Antibody variants against a Ruminococcus DUF2185 protein

The target, a DUF2185 domain-containing protein from Ruminococcus: MKNTFPFADSPDVAVFTCCHITDEGEPVLYVSHDDDGYWQFLCGGHHSNEDARLVSLQYIYKLDNTVGETAELGDGQSAERSAVGEKWVVL

The starting antibody Fv: VH: QVQLVQSGAEVKKPGASVKVSCKASGYTFTKYLIHWVRQAPGQGLEWMGWIKPKDGSTNYAQKVQGRVTMTADTSTSTAYMDLRSLRSDDTAVYYCARFDITQRSAVWGQGTTVTVSS VL: DIVMTQTPLSLSVTPGQPASISCKSSQSLVNSRVFNFTYWYLQKPGQPPQLLIYEVSNRASGVPDRFSGSGSGTDFTLKISRVEAEDVGIYYCMQKDKKVLTFGQGTKVEIK

Predicted structure:
Amino acid sequence: MKNTFPFADSPDVAVFTCCHITDEGEPVLYVSHDDDGYWQFLCGGHHSNEDARLVSLQYIYKLDNTVGETAELGDGQSAERSAVGEKWVVL
Amino acid sequence: QVQLVQSGAEVKKPGASVKVSCKASGYTFTKYLIHWVRQAPGQGLEWMGWIKPKDGSTNYAQKVQGRVTMTADTSTSTAYMDLRSLRSDDTAVYYCARFDITQRSAVWGQGTTVTVSS
Amino acid sequence: DIVMTQTPLSLSVTPGQPASISCKSSQSLVNSRVFNFTYWYLQKPGQPPQLLIYEVSNRASGVPDRFSGSGSGTDFTLKISRVEAEDVGIYYCMQKDKKVLTFGQGTKVEIK
Repeated sequence: MKNTFPFADSPDVAVFTCCHITDEGEPVLYVSHDDDGYWQFLCGGHHSNEDARLVSLQYIYKLDNTVGETAELGDGQSAERSAVGEKWVVL
Repeated sequence: QVQLVQSGAEVKKPGASVKVSCKASGYTFTKYLIHWVRQAPGQGLEWMGWIKPKDGSTNYAQKVQGRVTMTADTSTSTAYMDLRSLRSDDTAVYYCARFDITQRSAVWGQGTTVTVSS
Repeated sequence: DIVMTQTPLSLSVTPGQPASISCKSSQSLVNSRVFNFTYWYLQKPGQPPQLLIYEVSNRASGVPDRFSGSGSGTDFTLKISRVEAEDVGIYYCMQKDKKVLTFGQGTKVEIK
């Protein structure tokens, strides 16, 4: 396996993101690795269900490969940062 | 095809224990949680908890905390639910289920009837 | 703990007529920064439950388009545009919060 993709998950797995990222250009500021292994990559705000978008993990990584710094989050962990380039804080 | 097959019906006396098995096939057992849900006669579904087969971690519903133990044997792809100190109100059908929010389906076992009577 | 409250608890429907089932959560999402979804299940007589609707409004595979889900916040609805005999059973809403699942009490749907 190549060392260039930091997540253990396949690049093709489905993940949640929000329309603020996909449609409005907001940065990824909040990452959740749910208890069942599912990922969410979100802007820093609060969300309603209509905001949800389902994309590939590869899509998110190509959009901003600094999310790869969260690849080691365990199941049930989340992290946030104040801006792209800032340190992720595990919550 | 993904399948969960449960052990057969049990009749128990109050104070006894019951252990229900749930054998998984058709998928990688260690990649998904197994949930347990029960349904008393004429009643709704009651979530009991889950087990993560990969590391054995569990989360139990408050109502059954202290009386339930969930385990998984990865060598046989089988999850177990052990309920102790049985009471008549534990009479129910017990289901195992695999919920996967990345798939557009859920898989339930066929159910195991446990009857607790004196 | 979150409580999911369904109304009505029982519904008797003439075939071909619409049906609507409401599900209310006692609390809004535990963490509104992430997506937390509501699901609908049908339990036909003598069978385990089967998934109808995932993530509020998406039909599971093989579910007819007469079933639709909607809602947000604390209020969610399942609609059946024309009830058929095969739709008989008990309908449950379920909310998945990170570590915990909660079912509504169920709504029994019968044909008149």

The site spanned a set of target strands bearing Phe16, Tyr30, Tyr38, Gln40, Leu42 and Ala52, the stretch from Gly44 to Asn49, and an acidic patch formed by Asp34, Asp35, Asp36 and Asp75. Numbering is sequential along each chain, with no antibody scheme applied.

Every structure and every effect on binding here was predicted by computer, and none was measured. Each variant was built on the best design up to that point, called the parent, and compared with it.

1. The first variant changed light-chain Phe35 to Ser. The verdict was a large predicted loss. In CDR-L1, the phenyl ring had nestled among target Phe16, Cys18, Gln40, Leu42, His47, Asn49 and Ala52. With serine, the complex could not be modelled reliably, plausibly because so small and polar a side chain could not fill that space.

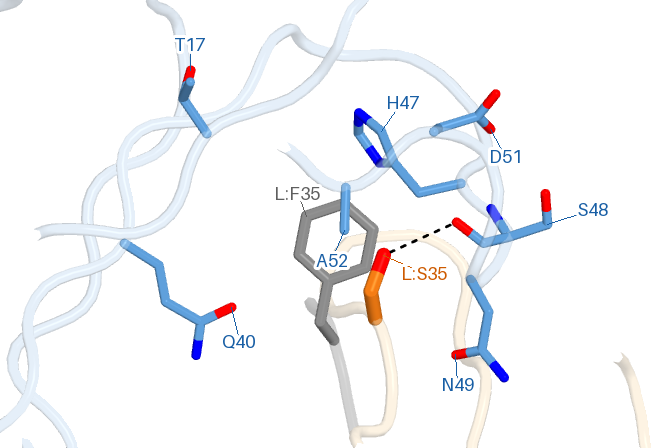
Light-chain Phe35 to Ser, with the old side chain in gray, the new one in orange, and target residues including Gln40, His47 and Ala52 in blue. The close-ups each come from a single predicted structure, whose polar contacts are dashed; some don't hold up in repeat predictions, and the text doesn't count them.

2. Introduced together, light-chain Val34 to Met and Lys99 to Asn left predicted affinity about the same. Methionine lay against target Tyr30 and Leu42 as valine had, suggesting room for either hydrophobic side chain. Position 99 traded contact with target Asp35 for a hydrogen bond to Asp34, while heavy-chain Lys52 picked up a salt bridge to Asp35. The parent was kept.

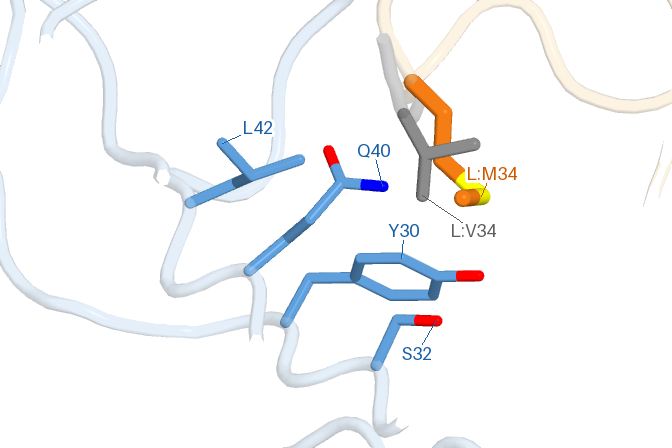
Light-chain Val34 to Met, beside target Tyr30, Ser32, Gln40 and Leu42.

3. After light-chain Phe37 to Tyr and Glu55 to Arg, predicted affinity stood far below the parent's. Both original residues had rested on target Phe16, and the phenylalanine also touched target Asn49. No dependable structure emerged, so the fault could have lain with the added hydroxyl, the reversed charge or both.

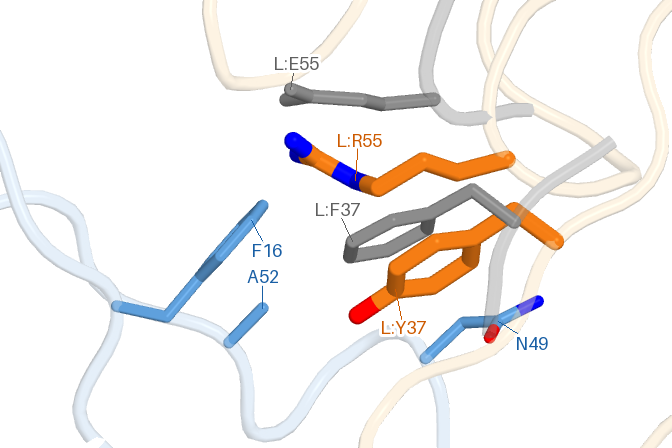
Light-chain Phe37 to Tyr and Glu55 to Arg, with target Phe16, Asn49 and Ala52.

4. Next came light-chain Val30 to Asp and Ser32 to Thr. The verdict was a predicted gain. Valine had made no lasting contact, whereas aspartate hydrogen-bonded to the backbone of target Asn49. Threonine kept the backbone bond to target His47 but lost serine's bond to His46. Light-chain Asn31 also paired with the His47 backbone, and light-chain Lys96 gained a salt bridge to target Asp34. The aspartate's new bond may have helped, though neither mutation was tested alone. Both were carried forward.

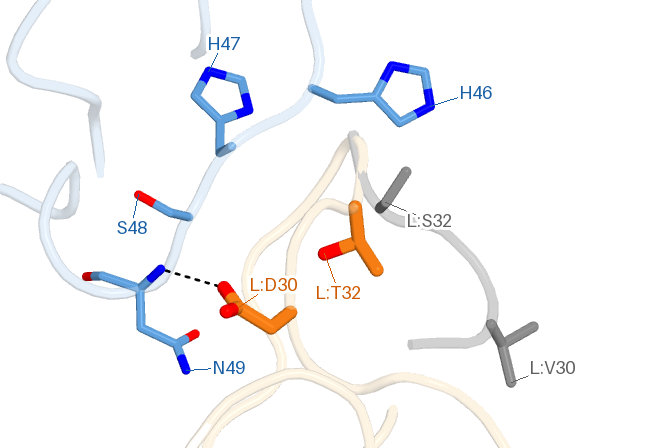
Light-chain Val30 to Asp and Ser32 to Thr, along target His46, His47, Ser48 and Asn49.

5. Placed in this new parent, light-chain Lys98 to Arg roughly conserved the computed affinity. Arginine kept a hydrogen bond to the backbone of target Gly76 and formed a salt bridge with Asp34, but gave up bonds to target Asp35 and Ser78. The exchange appeared to balance out, and it was not adopted.

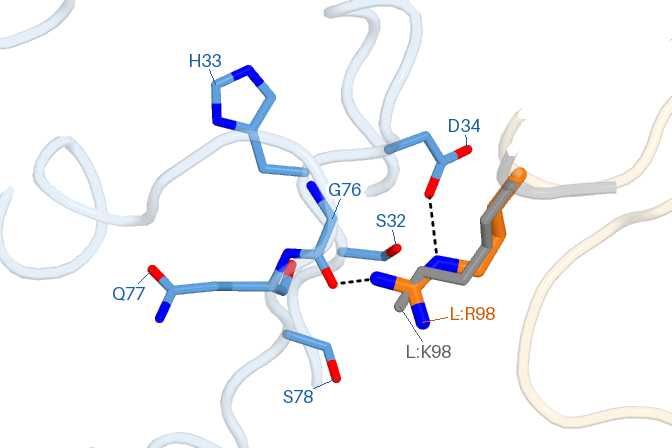
Light-chain Lys98 to Arg, near target Asp34, Gly76 and Ser78.

6. With light-chain Arg33 to Ile, expected affinity was about level with the parent's. The salt bridge to target Glu80 and the hydrogen bond to Gly44 disappeared. Isoleucine still leaned on target Tyr30 and His46 and bonded through its backbone to His47, while its neighbors added contacts. The charge therefore seemed dispensable, although the parent retained its arginine.

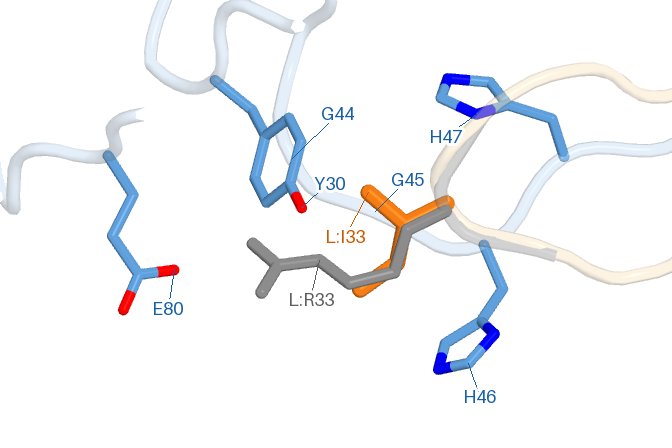
Light-chain Arg33 to Ile, among target Tyr30, Gly44, His46, His47 and Glu80.

7. Heavy-chain Arg104 to Val was paired with light-chain Lys98 to Tyr. The prediction was a loss. Valine did not maintain arginine's contact with target Leu54. Tyrosine lay against target Asp34 without lysine's hydrogen bonds to Asp35, Gly76 and Ser78, and light-chain Lys96 lost its bridge to Asp34. Either mutation could have been responsible.

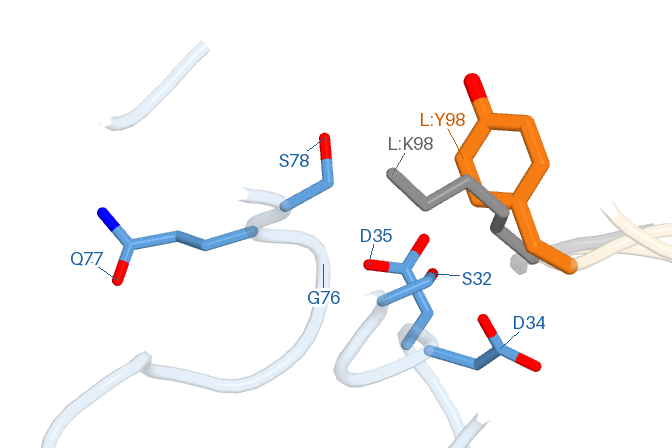
Light-chain Lys98 to Tyr, near target Asp34, Asp35, Gly76 and Ser78.

8. Together, light-chain Asn31 to Ser and Thr32 to Asn weakened predicted binding. Both parent residues had made backbone-to-backbone hydrogen bonds with target His47, and their replacements only grazed that loop. Flanking light-chain Asp30 and Arg33 also lost their bonds to the backbones of target Asn49 and Gly44, as though this part of CDR-L1 had shifted.

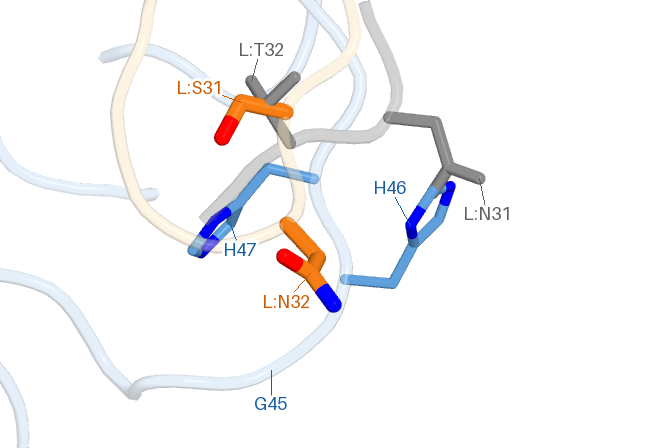
Light-chain Asn31 to Ser and Thr32 to Asn, opposite target Gly45, His46 and His47.

9. After heavy-chain Lys54 to Gln and light-chain Asn31 to Val, modelled affinity fell far below the parent's. Heavy-chain position 54 had no stable contact before or after. Light-chain Val31 lost hold of target His47, and light-chain residues 30, 32 and 33 each shed a hydrogen bond. Taken with variant 8, this suggested that the asparagine side chain helped shape the loop, though it was never mutated alone.

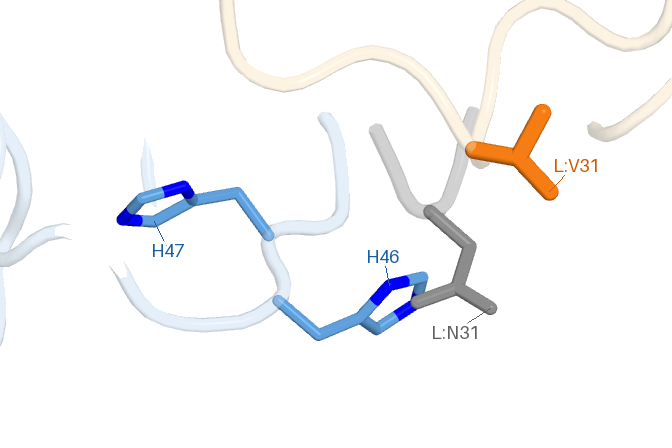
Light-chain Asn31 to Val, with target His46 and His47.

10. This variant combined light-chain Lys98 to Val and Lys99 to Tyr. The computed verdict was a loss. Valine preserved the backbone bond to target Asp35 but not the bonds to Gly76 and Ser78, while tyrosine touched Asp35 as lysine had. The missing bonds may have mattered, as may the removal of two positive charges beside an acidic patch.

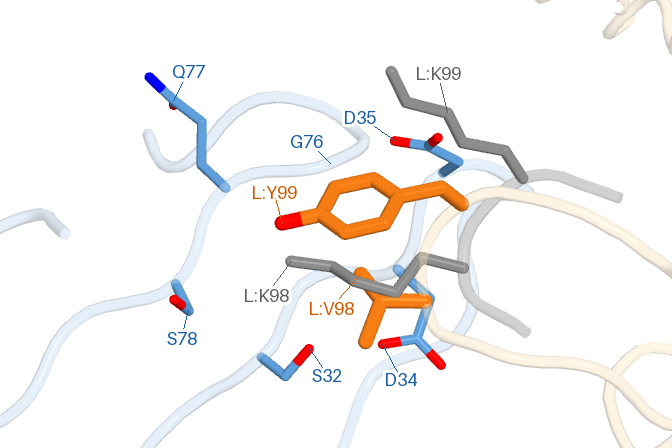
Light-chain Lys98 to Val and Lys99 to Tyr, near target Asp34, Asp35, Gly76 and Ser78.

11. On its own, light-chain Lys96 to Arg greatly improved predicted affinity. Both side chains formed salt bridges with target Asp34 and Asp36 and lay against Tyr38, so their partners alone did not explain the gain. Arginine's broad, flat guanidinium group may have spanned the carboxylates and met the ring more favorably. Elsewhere, heavy-chain Lys52 gained a bond to the backbone of target Asp35. This variant became the parent.

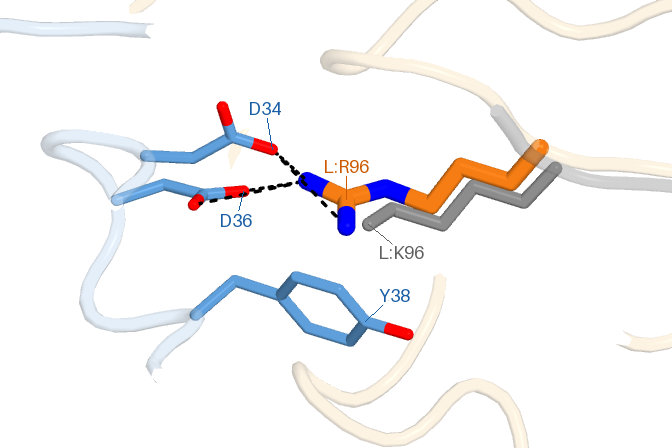
Light-chain Lys96 to Arg, with target Asp34, Asp36 and Tyr38.

12. With heavy-chain Ile101 to Pro and light-chain Thr32 to Lys, expected affinity rose above the parent's. Proline kept isoleucine's contacts with target Asp36 and Tyr38 and added Gly37, while lysine maintained the backbone bond to target His47. Proline's ring may have steadied CDR-H3 against the surface, but this variant could not separate the two effects. Both mutations passed into the parent.

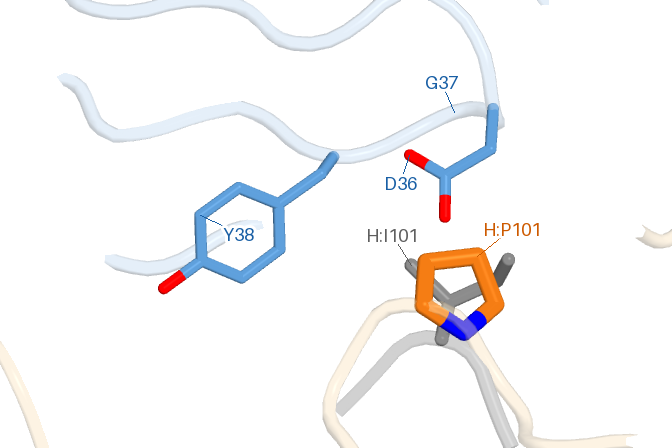
Heavy-chain Ile101 to Pro, beside target Asp36, Gly37 and Tyr38.

13. Heavy-chain Leu33 to Asn was tried with light-chain Lys99 to Gly. The verdict was a large predicted loss. Asparagine still touched target Asp36, as leucine had. In this parent, light-chain Lys99 formed salt bridges with target Asp35 and Asp75, and glycine offered only a backbone bond to Asp34. Losing those bridges was a plausible cause, although the heavy-chain mutation may have contributed.

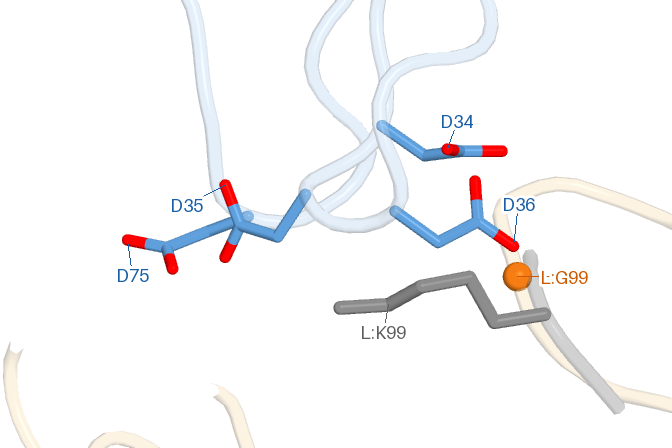
Light-chain Lys99 to Gly, near target Asp34, Asp35, Asp36 and Asp75.

14. Introduced alone, light-chain Phe37 to Val severely compromised modelled affinity. The ring had reached target Phe16, Asn49 and Ala52, whereas valine reached only Phe16. Heavy-chain contacts around the acidic patch also rearranged. Hydrophobic character was apparently not enough without the ring's size and shape.

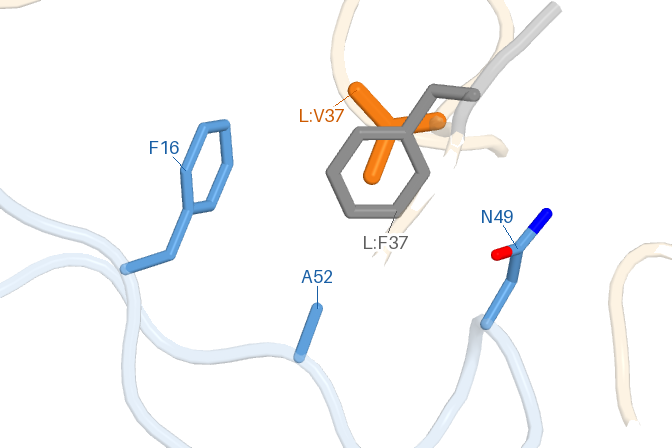
Light-chain Phe37 to Val, with target Phe16, Asn49 and Ala52.

15. After heavy-chain Lys52 to Arg and light-chain Lys99 to His, predicted affinity lay far below the parent's. Arginine bridged target Asp35 and Asp75 but lost lysine's packing on Asp35 and its bond to that residue's backbone. Histidine, shorter and mostly uncharged, touched Asp35 without either of the salt bridges made by light-chain Lys99. As in variant 13, this pointed toward position 99 without isolating it.

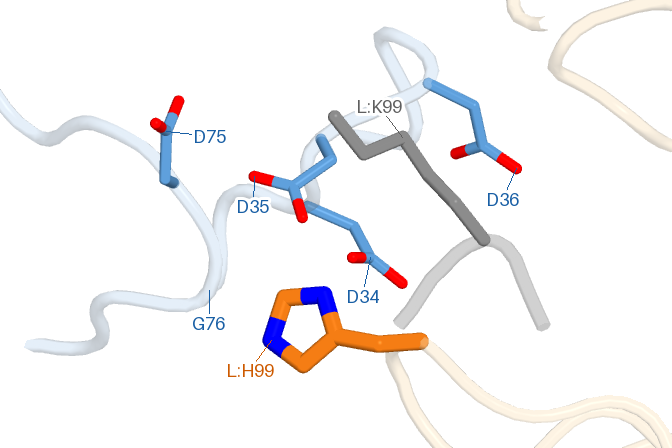
Light-chain Lys99 to His, near target Asp34, Asp35, Asp36 and Asp75.

16. Heavy-chain Pro101 to Ile, a reversion, came with light-chain Asp30 to Glu. The prediction was a steep loss. Isoleucine touched only target Tyr38, giving up Asp36 and Gly37, and heavy-chain Lys52 lost its salt bridge to target Asp35. Glutamate preserved the hydrogen bonds to target Asn49. That pattern fitted a role for proline, though the longer acid could also have carried a cost.

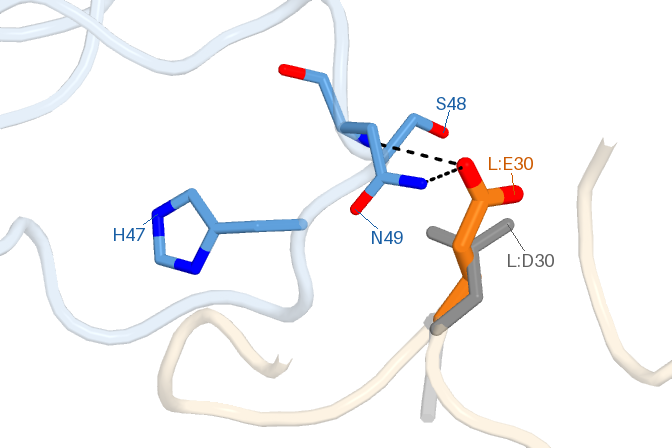
Light-chain Asp30 to Glu, beside target His47, Ser48 and Asn49.

17. By itself, light-chain Asp30 to Ile sharply reduced computed affinity. Aspartate had hydrogen-bonded to both the backbone and the side chain of target Asn49. Isoleucine, like the original valine, made no persistent contact, and light-chain Asn31 lost its backbone pairing with target His47. The position seemed to call for a hydrogen-bond acceptor.

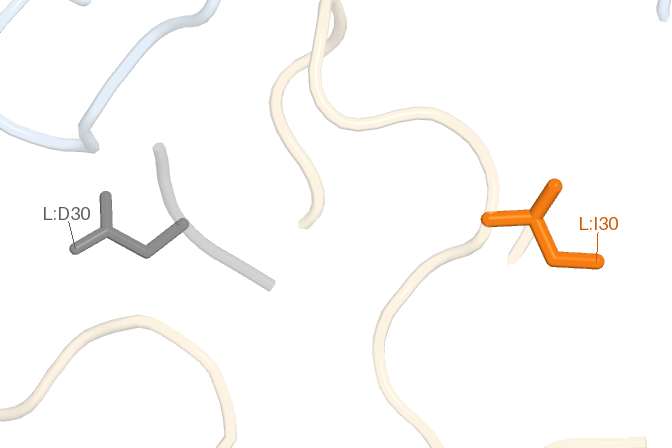
Light-chain Asp30 to Ile, with the old binder laid onto the new pose and no target residue near enough to draw.

18. With light-chain Phe35 to Met, expected affinity stood far below the parent's. Methionine kept the backbone bond to target Gln40 and touched His47 and Ala52, but no longer packed against Cys18, Gln40, Leu42, Asn49 or Asp51. Since serine had also fared badly, this pocket appeared to favor a broad, rigid ring over either a small polar group or a flexible hydrophobic chain.

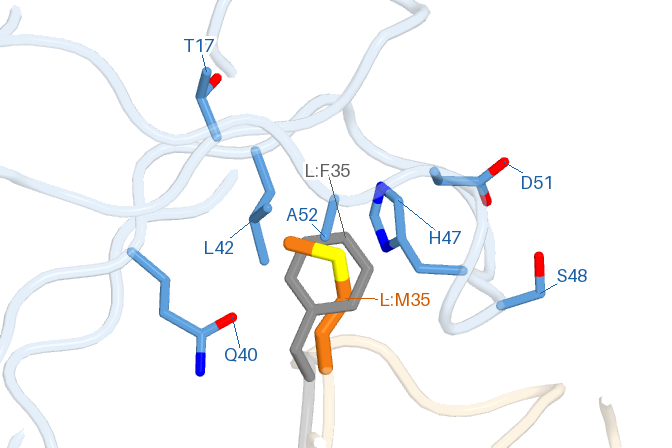
Light-chain Phe35 to Met, among target Gln40, Leu42, His47, Asp51 and Ala52.

The best design overall was variant 12, predicted to bind far better than the start. It carried heavy-chain Ile101 to Pro and light-chain Val30 to Asp, Ser32 to Lys (by way of Thr) and Lys96 to Arg.

Its sequence: VH: QVQLVQSGAEVKKPGASVKVSCKASGYTFTKYLIHWVRQAPGQGLEWMGWIKPKDGSTNYAQKVQGRVTMTADTSTSTAYMDLRSLRSDDTAVYYCARFDPTQRSAVWGQGTTVTVSS VL: DIVMTQTPLSLSVTPGQPASISCKSSQSLDNKRVFNFTYWYLQKPGQPPQLLIYEVSNRASGVPDRFSGSGSGTDFTLKISRVEAEDVGIYYCMQRDKKVLTFGQGTKVEIK

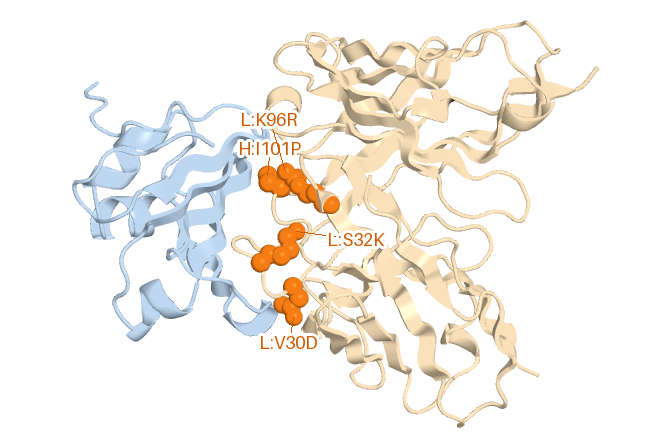
The whole final complex, with the target in pale blue, the binder in pale orange and the side chains that differ from the start as orange spheres.

Across the series, the predictions favored an interface carried mostly by the light chain, with phenylalanine at its positions 35 and 37. The first filled the pocket around target Leu42, His47 and Ala52, and the second covered target Phe16 and Asn49. They also favored light-chain Asp30 to hydrogen-bond with target Asn49, and probably light-chain Asn31 to keep the loop backbone paired with target His47. Light-chain positions 32 to 34 were more tolerant, provided that pairing and the packing on target Tyr30 survived.

At the target's acidic patch, the predictions favored long, positively charged side chains, most clearly arginine at light-chain 96 against Asp34, Asp36 and Tyr38. Support for lysine at light-chain 99 and heavy-chain 52, and for proline at heavy-chain 101 against target Asp36 to Tyr38, came only from paired mutations, and an early parent tolerated asparagine at 99. The changes to avoid, by these predictions, were replacing either phenylalanine with a non-aromatic residue, putting a hydrophobic side chain at light-chain 30, disturbing the CDR-L1 backbone bonds, and stripping CDR-L3 of its salt bridges to the target's aspartates.